The target is an XRE family transcriptional regulator from Brevundimonas.

Target sequence: MNVAFSEPHRELVRRLVEARIAAGLSQRQLAERLGVDHSWIGKFESERVRLNVIQFLKLADALNIDAGRLLVGLGELSKIPMVATRVGEPKSAE

Starting minibinder: SERDEALRRFERIRRTALWFMAIVDGFTPEQLRRSLERLDRVARELVEAGRYDEIVDRALEALTEIEAEAEAEAAAQ

Every structure and outcome here is a computed view of the interface, and none comes from a lab measurement.

## Step 1: Phe20Leu

The summary for Phe20Leu is a large predicted setback. In the starting design, Phe20 projects from the binder's first helix and nestles among target Leu12, Leu51, Asn52, Val53, Phe56 and Leu71. With leucine there, the binder can't be placed on the target reliably. Leucine is still hydrophobic, so this mostly nonpolar pocket probably also needs the size and flat shape of the ring.

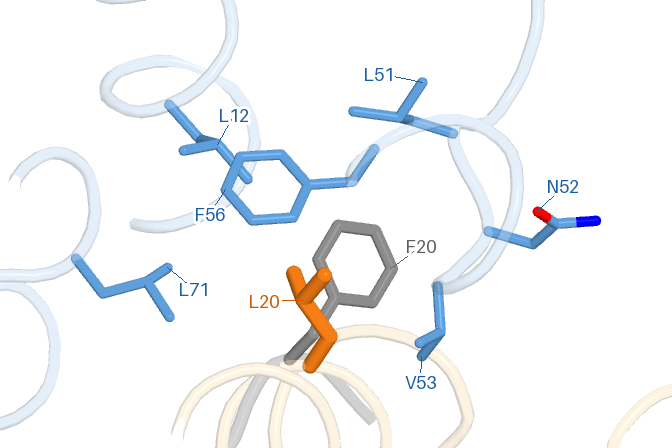
Phe20Leu, with the old side chain in gray, the new one in orange, and target Leu12, Leu51, Asn52, Val53, Phe56 and Leu71 in blue. Throughout, dashed lines are the polar contacts of just the one model drawn; the text follows the consensus of the predictions, so the two can differ.

## Step 2: Ala22Gln

Honestly, the Ala22Gln mutant looks like a wash in the prediction. Neither alanine nor the longer, polar glutamine keeps a steady hold on the target from this spot on helix 1. Binder Thr16 picks up a contact with target Phe56, but the starting design remains the best so far.

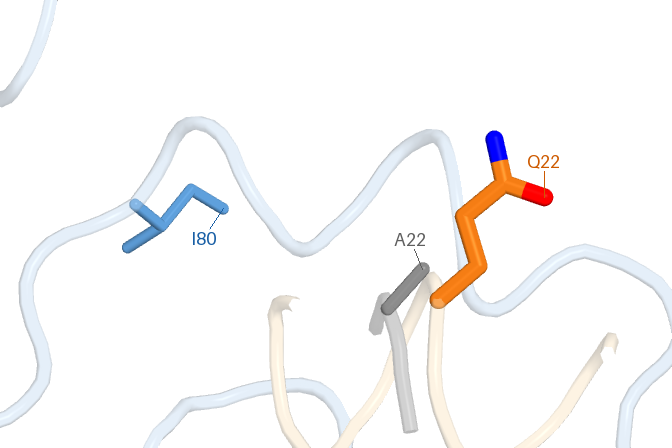
Ala22Gln, shown with target Ile80.

## Step 3: Phe20Val

What Phe20Val does to predicted binding is weaken it severely. No trustworthy bound arrangement emerges, so there are no new contacts to inspect. Valine is short and branches close to the backbone, and it likely can't span the space between target Leu12, Phe56 and Leu71 that the ring fills.

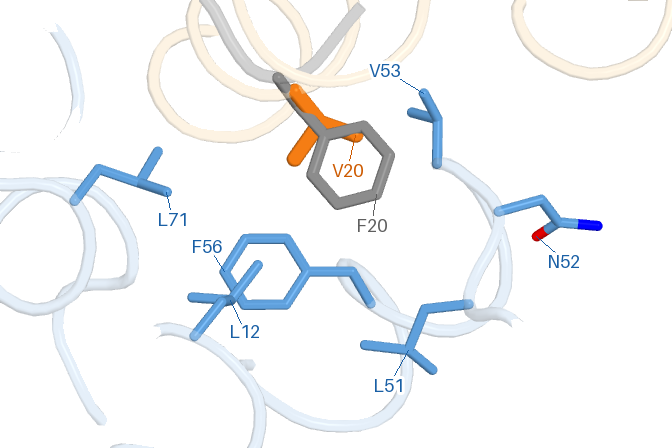
Phe20Val among target residues including Leu12, Val53, Phe56 and Leu71.

## Step 4: Arg12Lys

Once Arg12Lys is introduced, the modelled interaction stays about the same. Arg12, on binder helix 1, only grazes target Asp66, whereas lysine forms a salt bridge with it. Charge pairs that compete with water often yield little net benefit, which may be the case here. The replacement isn't kept.

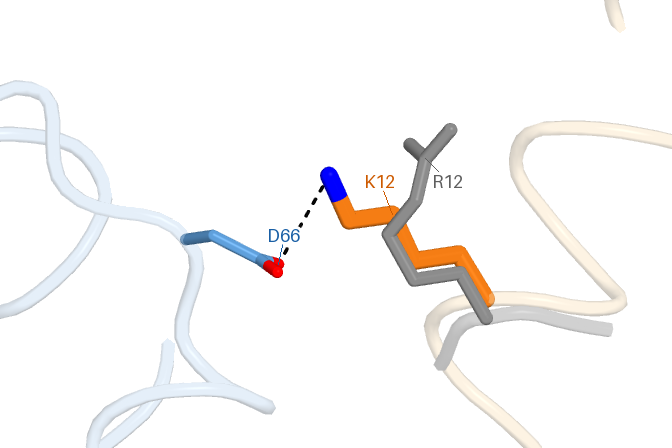
Arg12Lys beside target Asp66.

## Step 5: Phe20Leu and Leu60Asp

Set against the best design so far, Phe20Leu with Leu60Asp is predicted to underperform badly. Of the ring's former partners, Leu20 reaches only target Val53 and Phe56. On binder helix 3, Leu60 brushes target Ile54 and Leu57, and its replacement rests a charged side chain against the nonpolar Ile54.

The binder shifts, bringing its Arg12 to target Leu57 and Asp61, while its Leu63 and Glu67 stop packing against target Ile54 and Val53. Phe20Leu is very damaging alone, so the aspartate's share is unclear.

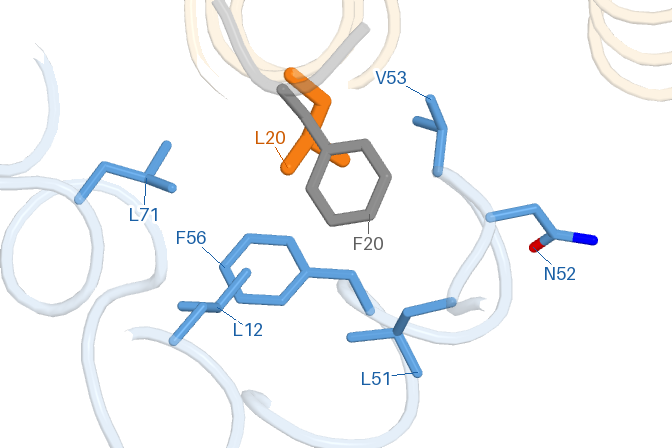
Phe20Leu with target residues including Leu12, Val53, Phe56 and Leu71.

## Step 6: Ile23Lys and Leu63Trp

In short, Ile23Lys plus Leu63Trp is a predicted setback. Binder Ile23, on helix 1, lies against target Pro8, Leu74 and Gly75. Lysine keeps only the Leu74 packing, though it hydrogen-bonds to the target backbone at Leu71 and Leu74. On helix 3, Leu63 covers target Val53 and Ile54, but the bulkier tryptophan meets only Val53, and the binder moves. The new hydrogen bonds apparently don't repay the lost packing, although neither replacement can be blamed alone.

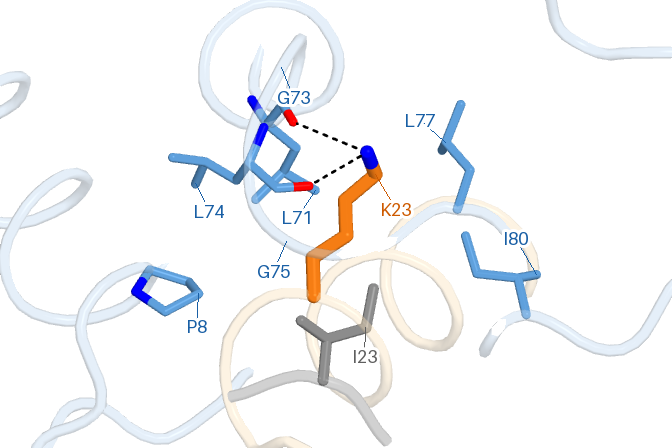
Ile23Lys with target residues including Pro8, Leu71, Leu74 and Gly75.

## Step 7: Phe20Trp

Frankly, the modelled Phe20Trp mutant looks like a step backward. Tryptophan retains most of phenylalanine's partners but trades target Leu71 for His9. The binder repositions, gaining contacts such as its Trp19 with target Leu77, while its Glu67 loses a hydrogen bond to the backbone of target Val53. The penalty is milder than with leucine or valine, suggesting that a large aromatic ring suits the pocket but this one is oversized.

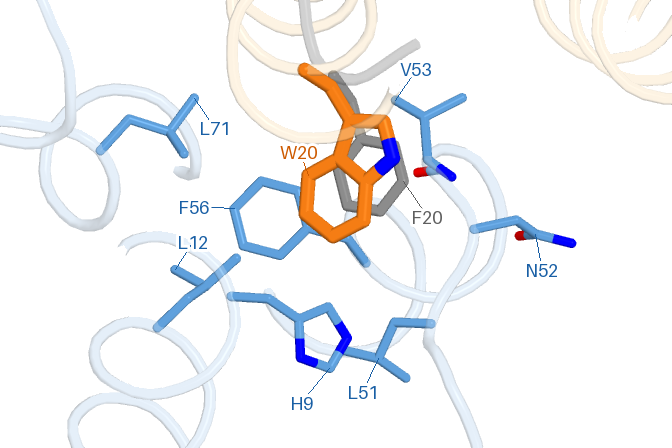
Phe20Trp with target residues including His9, Leu12, Phe56 and Leu71.

## Step 8: Phe20His

The computed effect of Phe20His is to weaken binding greatly. Histidine stays against target Asn52, Val53 and Phe56 and hydrogen-bonds to the backbone of Leu51, but gives up Leu12 and Leu71. The binder also shifts, and its Leu63 leaves target Val53 and Ile54. A smaller, polar ring seems a poor match for this leucine-lined pocket.

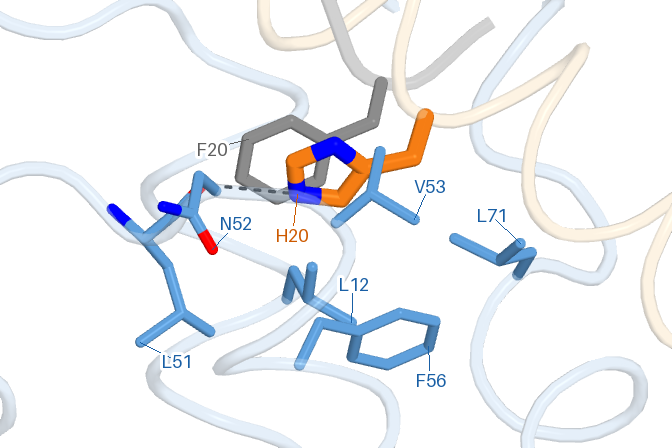
Phe20His with target residues including Leu51, Asn52, Val53 and Phe56.

## Step 9: Phe20His and Ala22Glu

Once Phe20His and Ala22Glu go in together, the predicted interaction weakens. In a shifted arrangement, binder His20 touches target Asn52, Val53, Phe56 and Leu71 but misses Leu12 and Leu51. Binder Glu22 just reaches target Arg86, where alanine had no regular partner. The loss is smaller than with Phe20His alone, so the glutamate may soften it, though such a faint contact hardly explains how.

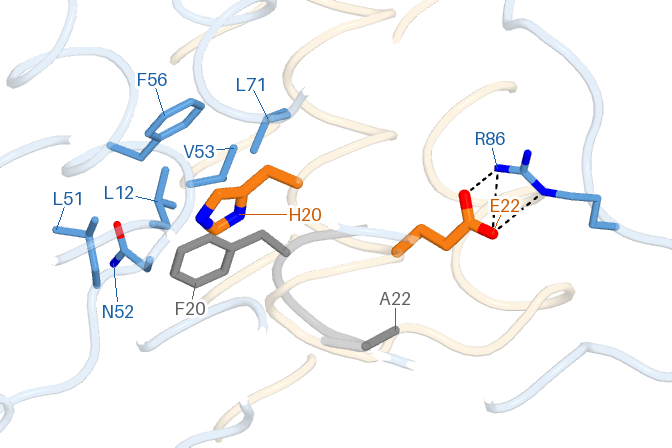
Phe20His and Ala22Glu with target residues including Val53, Phe56, Leu71 and Arg86.

## Step 10: Phe20Gln

Compared with the best design so far, Phe20Gln falls far short in the prediction. The binder no longer settles into a credible position. Glutamine is flexible and polar, and presumably offers target Leu12, Phe56 and Leu71 too little nonpolar surface in place of the ring. The starting design still stands.

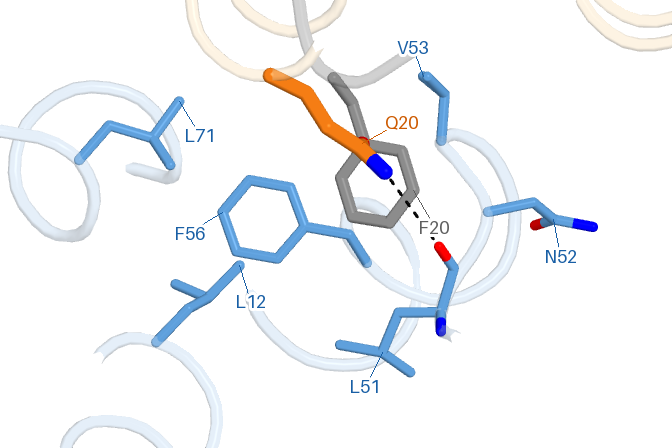
Phe20Gln with target residues including Leu12, Leu51, Phe56 and Leu71.

## Step 11: Ile23Val and Leu36Asn

The verdict on Ile23Val with Leu36Asn is a predicted improvement. The smaller Val23 lets go of target Pro8 but stays against Leu74 and Gly75. On binder helix 2, Leu36 has no consistent target partner, and asparagine only skims target Ala84. The binder adjusts its position, and its Leu63 loses target Val53.

These contacts don't explain the gain or show which replacement produces it. Both are carried forward in the new best design so far.

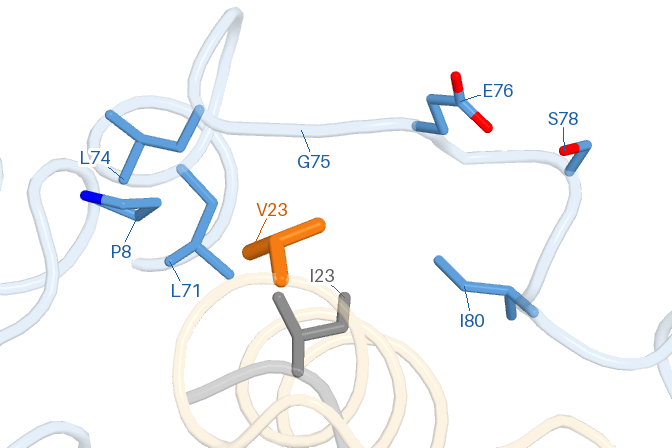
Ile23Val with target residues including Pro8, Leu74 and Gly75.

## Step 12: Val24Asp and Leu63Asn

As modelled, the mutant with Val24Asp and Leu63Asn looks like a step backward. Binder Val24, on helix 1, leans on target His9 and makes a backbone hydrogen bond to target Arg50. Aspartate loses that bond but keeps the packing, and hydrogen-bonds to target Ser6 and His9. Binder position 63 exchanges packing against target Ile54 for a glancing touch on Val53.

As the binder moves, its Phe20 loses target Leu12 and its Trp19 loses target Val72. Making both positions polar may loosen the hydrophobic center more than the new contacts can offset.

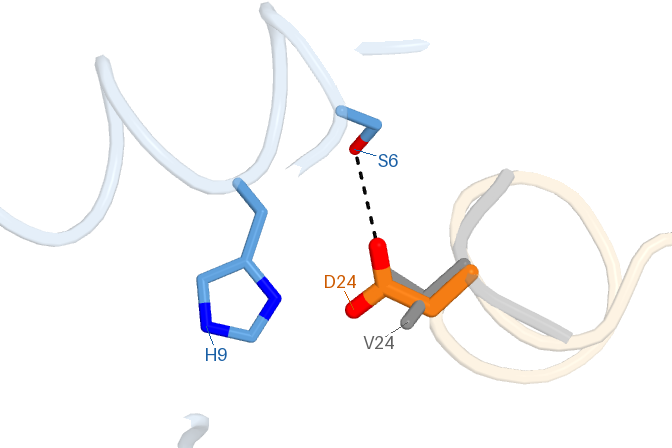
Val24Asp with target Ser6 and His9, the old binder overlaid on the new pose.

## Step 13: Glu11Trp and Val23Leu

What Glu11Trp and Val23Leu do to predicted binding is leave it about as it is. On binder helix 1, Trp11 lies against target Arg86 as glutamate did, and adds a hydrogen bond to the backbone of target Val87. Binder Leu23 keeps target Leu74 and Gly75 and extends to Leu77, but binder Trp19 loses target Val72. Gains and losses may cancel, and neither replacement is kept.

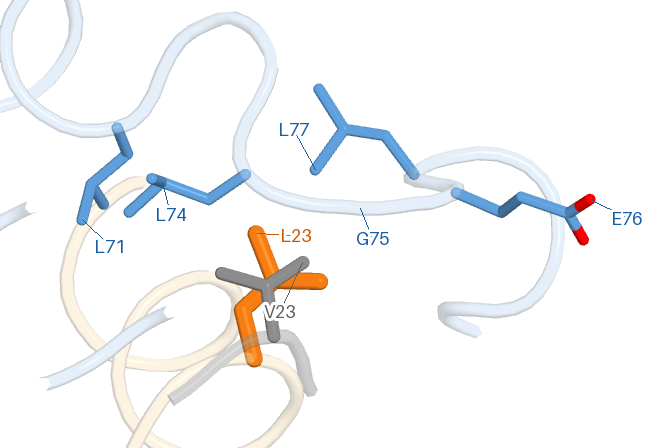
Val23Leu with target residues including Leu74, Gly75 and Leu77.

## Step 14: Asp25Asn

With Asp25Asn in place, the computed interaction is essentially unaltered. Asp25, late in binder helix 1, forms a salt bridge with target Arg50. Neutral asparagine instead hydrogen-bonds to the backbone of target Leu51, and binder Met21 gains target Val53. The charge seems dispensable when other contacts take over. Aspartate stays.

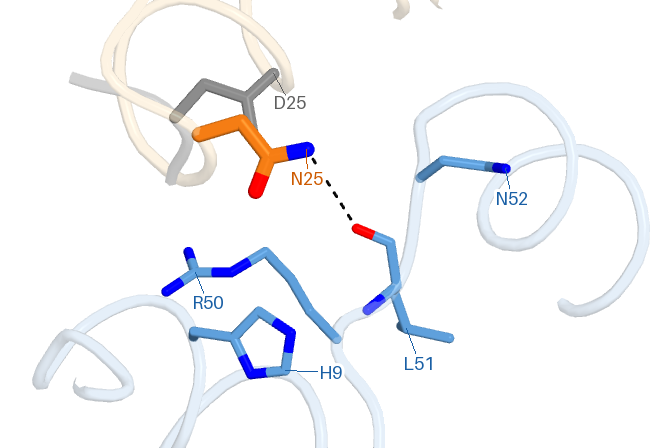
Asp25Asn with target His9, Arg50, Leu51 and Asn52.

## Step 15: Phe20His on the updated design

Against the best design so far, now carrying Val23 and Asn36, Phe20His is predicted to do far worse. Histidine again hydrogen-bonds to the backbone of target Leu51 while losing Leu12 and Leu71. Binder Met21 gains target Val53, and binder Leu60 loses target Ile54. This time the binder holds its overall position, which points to the poorer filling of the pocket as the likely cause.

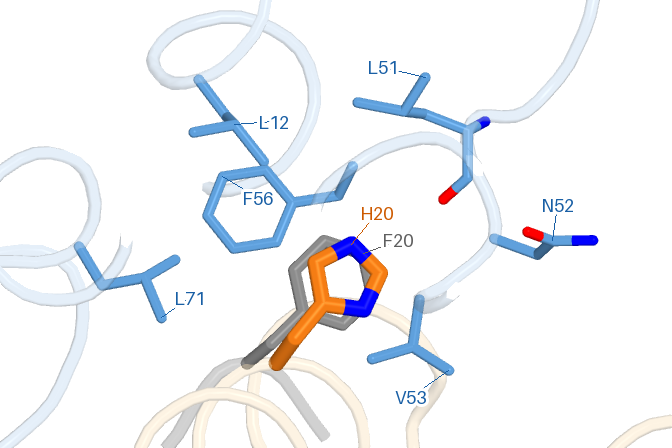
Phe20His with target residues including Leu12, Leu51, Phe56 and Leu71.

## Step 16: Val23Ala

Val23Ala sums up as a neutral change in the prediction. Alanine holds on to target Leu74 but no longer reaches Gly75. Meanwhile, binder Trp19 gains a hydrogen bond to the backbone of target Leu74, and binder Leu63 regains target Val53, perhaps making up for the smaller side chain. Valine is retained.

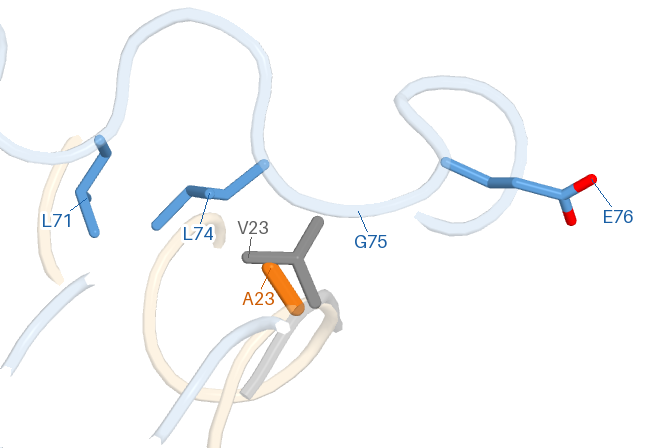
Val23Ala with target Leu71, Leu74, Gly75 and Glu76.

## Step 17: Phe27Leu

Honestly, the Phe27Leu mutant looks like an improvement in the prediction. Position 27 sits in the binder loop after helix 1, and neither side chain makes lasting contact with the target, so the contacts offer no explanation. An effect on the binder's own shape is possible, but that is a guess. Leu27 joins the best design so far.

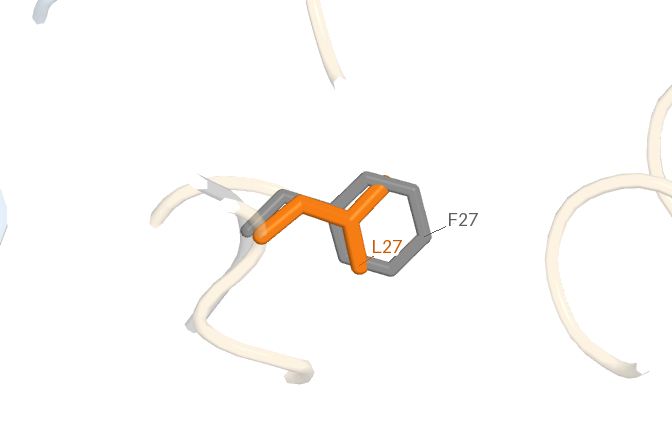
Phe27Leu, with the old binder overlaid on the new pose and no target residue near enough to draw.

## Step 18: Ala22Glu

Ala22Glu is expected to leave binding much as it is. Binder Ala22 now lightly brushes target Ile80, while glutamate finds no stable partner and the binder shifts. As with glutamine earlier, a polar side chain seems tolerated because this position contributes little to the interface. Alanine stays.

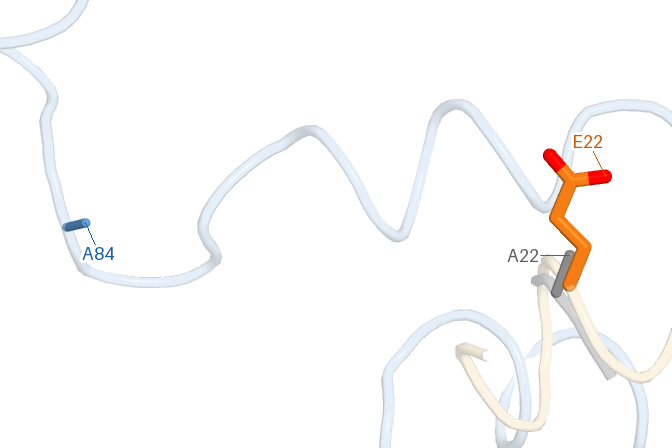
Ala22Glu, shown with target Ala84.

## Step 19: Val23Leu and Asp25Leu

Once Val23Leu and Asp25Leu are introduced, the modelled interaction weakens sharply. Binder Leu23 keeps target Leu74 but loses Gly75. Binder Leu25 can't form the salt bridge and only grazes target Arg50 and Leu51. Binder Trp19 also comes away from target Gly68 and Val72.

Val23Leu was tolerated in step 13, so suspicion falls on placing a nonpolar residue beside the target's arginine. However, that step had a different background and partner replacement, and Asp25Leu is never tested alone. Neither is kept.

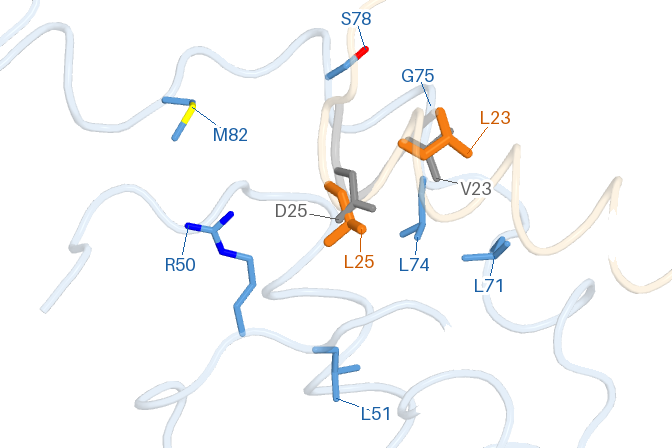
Val23Leu and Asp25Leu with target residues including Arg50, Leu51, Leu74 and Gly75.

## The final design and what the target favors

The overall best is the design from step 17, carrying Ile23Val, Phe27Leu and Leu36Asn. It is predicted to be far better than the start, and its interface is modelled with confidence.

Final sequence: SERDEALRRFERIRRTALWFMAVVDGLTPEQLRRSNERLDRVARELVEAGRYDEIVDRALEALTEIEAEAEAEAAAQ

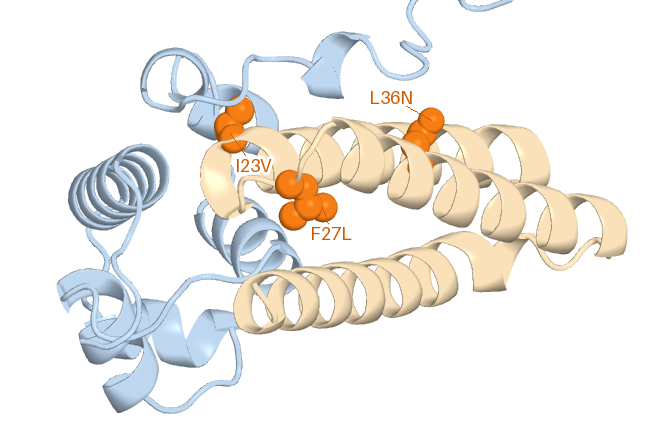
The final complex, with the target in pale blue, the binder in pale orange, and the side chains changed by Ile23Val, Phe27Leu and Leu36Asn as orange spheres.

Above all, the predictions favor phenylalanine at binder position 20, filling the pocket formed by target Leu12, Leu51, Asn52, Val53, Phe56 and Leu71. Every alternative tried, whether smaller, larger or more polar, fares worse. Nearby, binder Trp19 covers target Gly68, Leu71 and Val72, and binder Thr16 meets target Phe56, Leu57 and Ala67. From helix 3, binder Glu67 hydrogen-bonds to the backbone of target Val53. These last three binder residues are never varied, so the case for them rests on contacts alone.

Position 23 suits a modest nonpolar side chain against target Leu74 and Gly75, with alanine doing about as well as valine. Position 25 appears to want a polar group near target Arg50 and Leu51, either aspartate or asparagine. The predictions also favor keeping binder Val24 against target His9 and the leucines at binder positions 60 and 63 near target Ile54, although that evidence comes from paired replacements. Leucine is preferred to phenylalanine at loop position 27, so residues outside the contact surface deserve attention too.

The main thing to avoid is trading nonpolar packing at the center for extra hydrogen bonds, a swap that repeatedly accompanies weaker predicted binding to this target.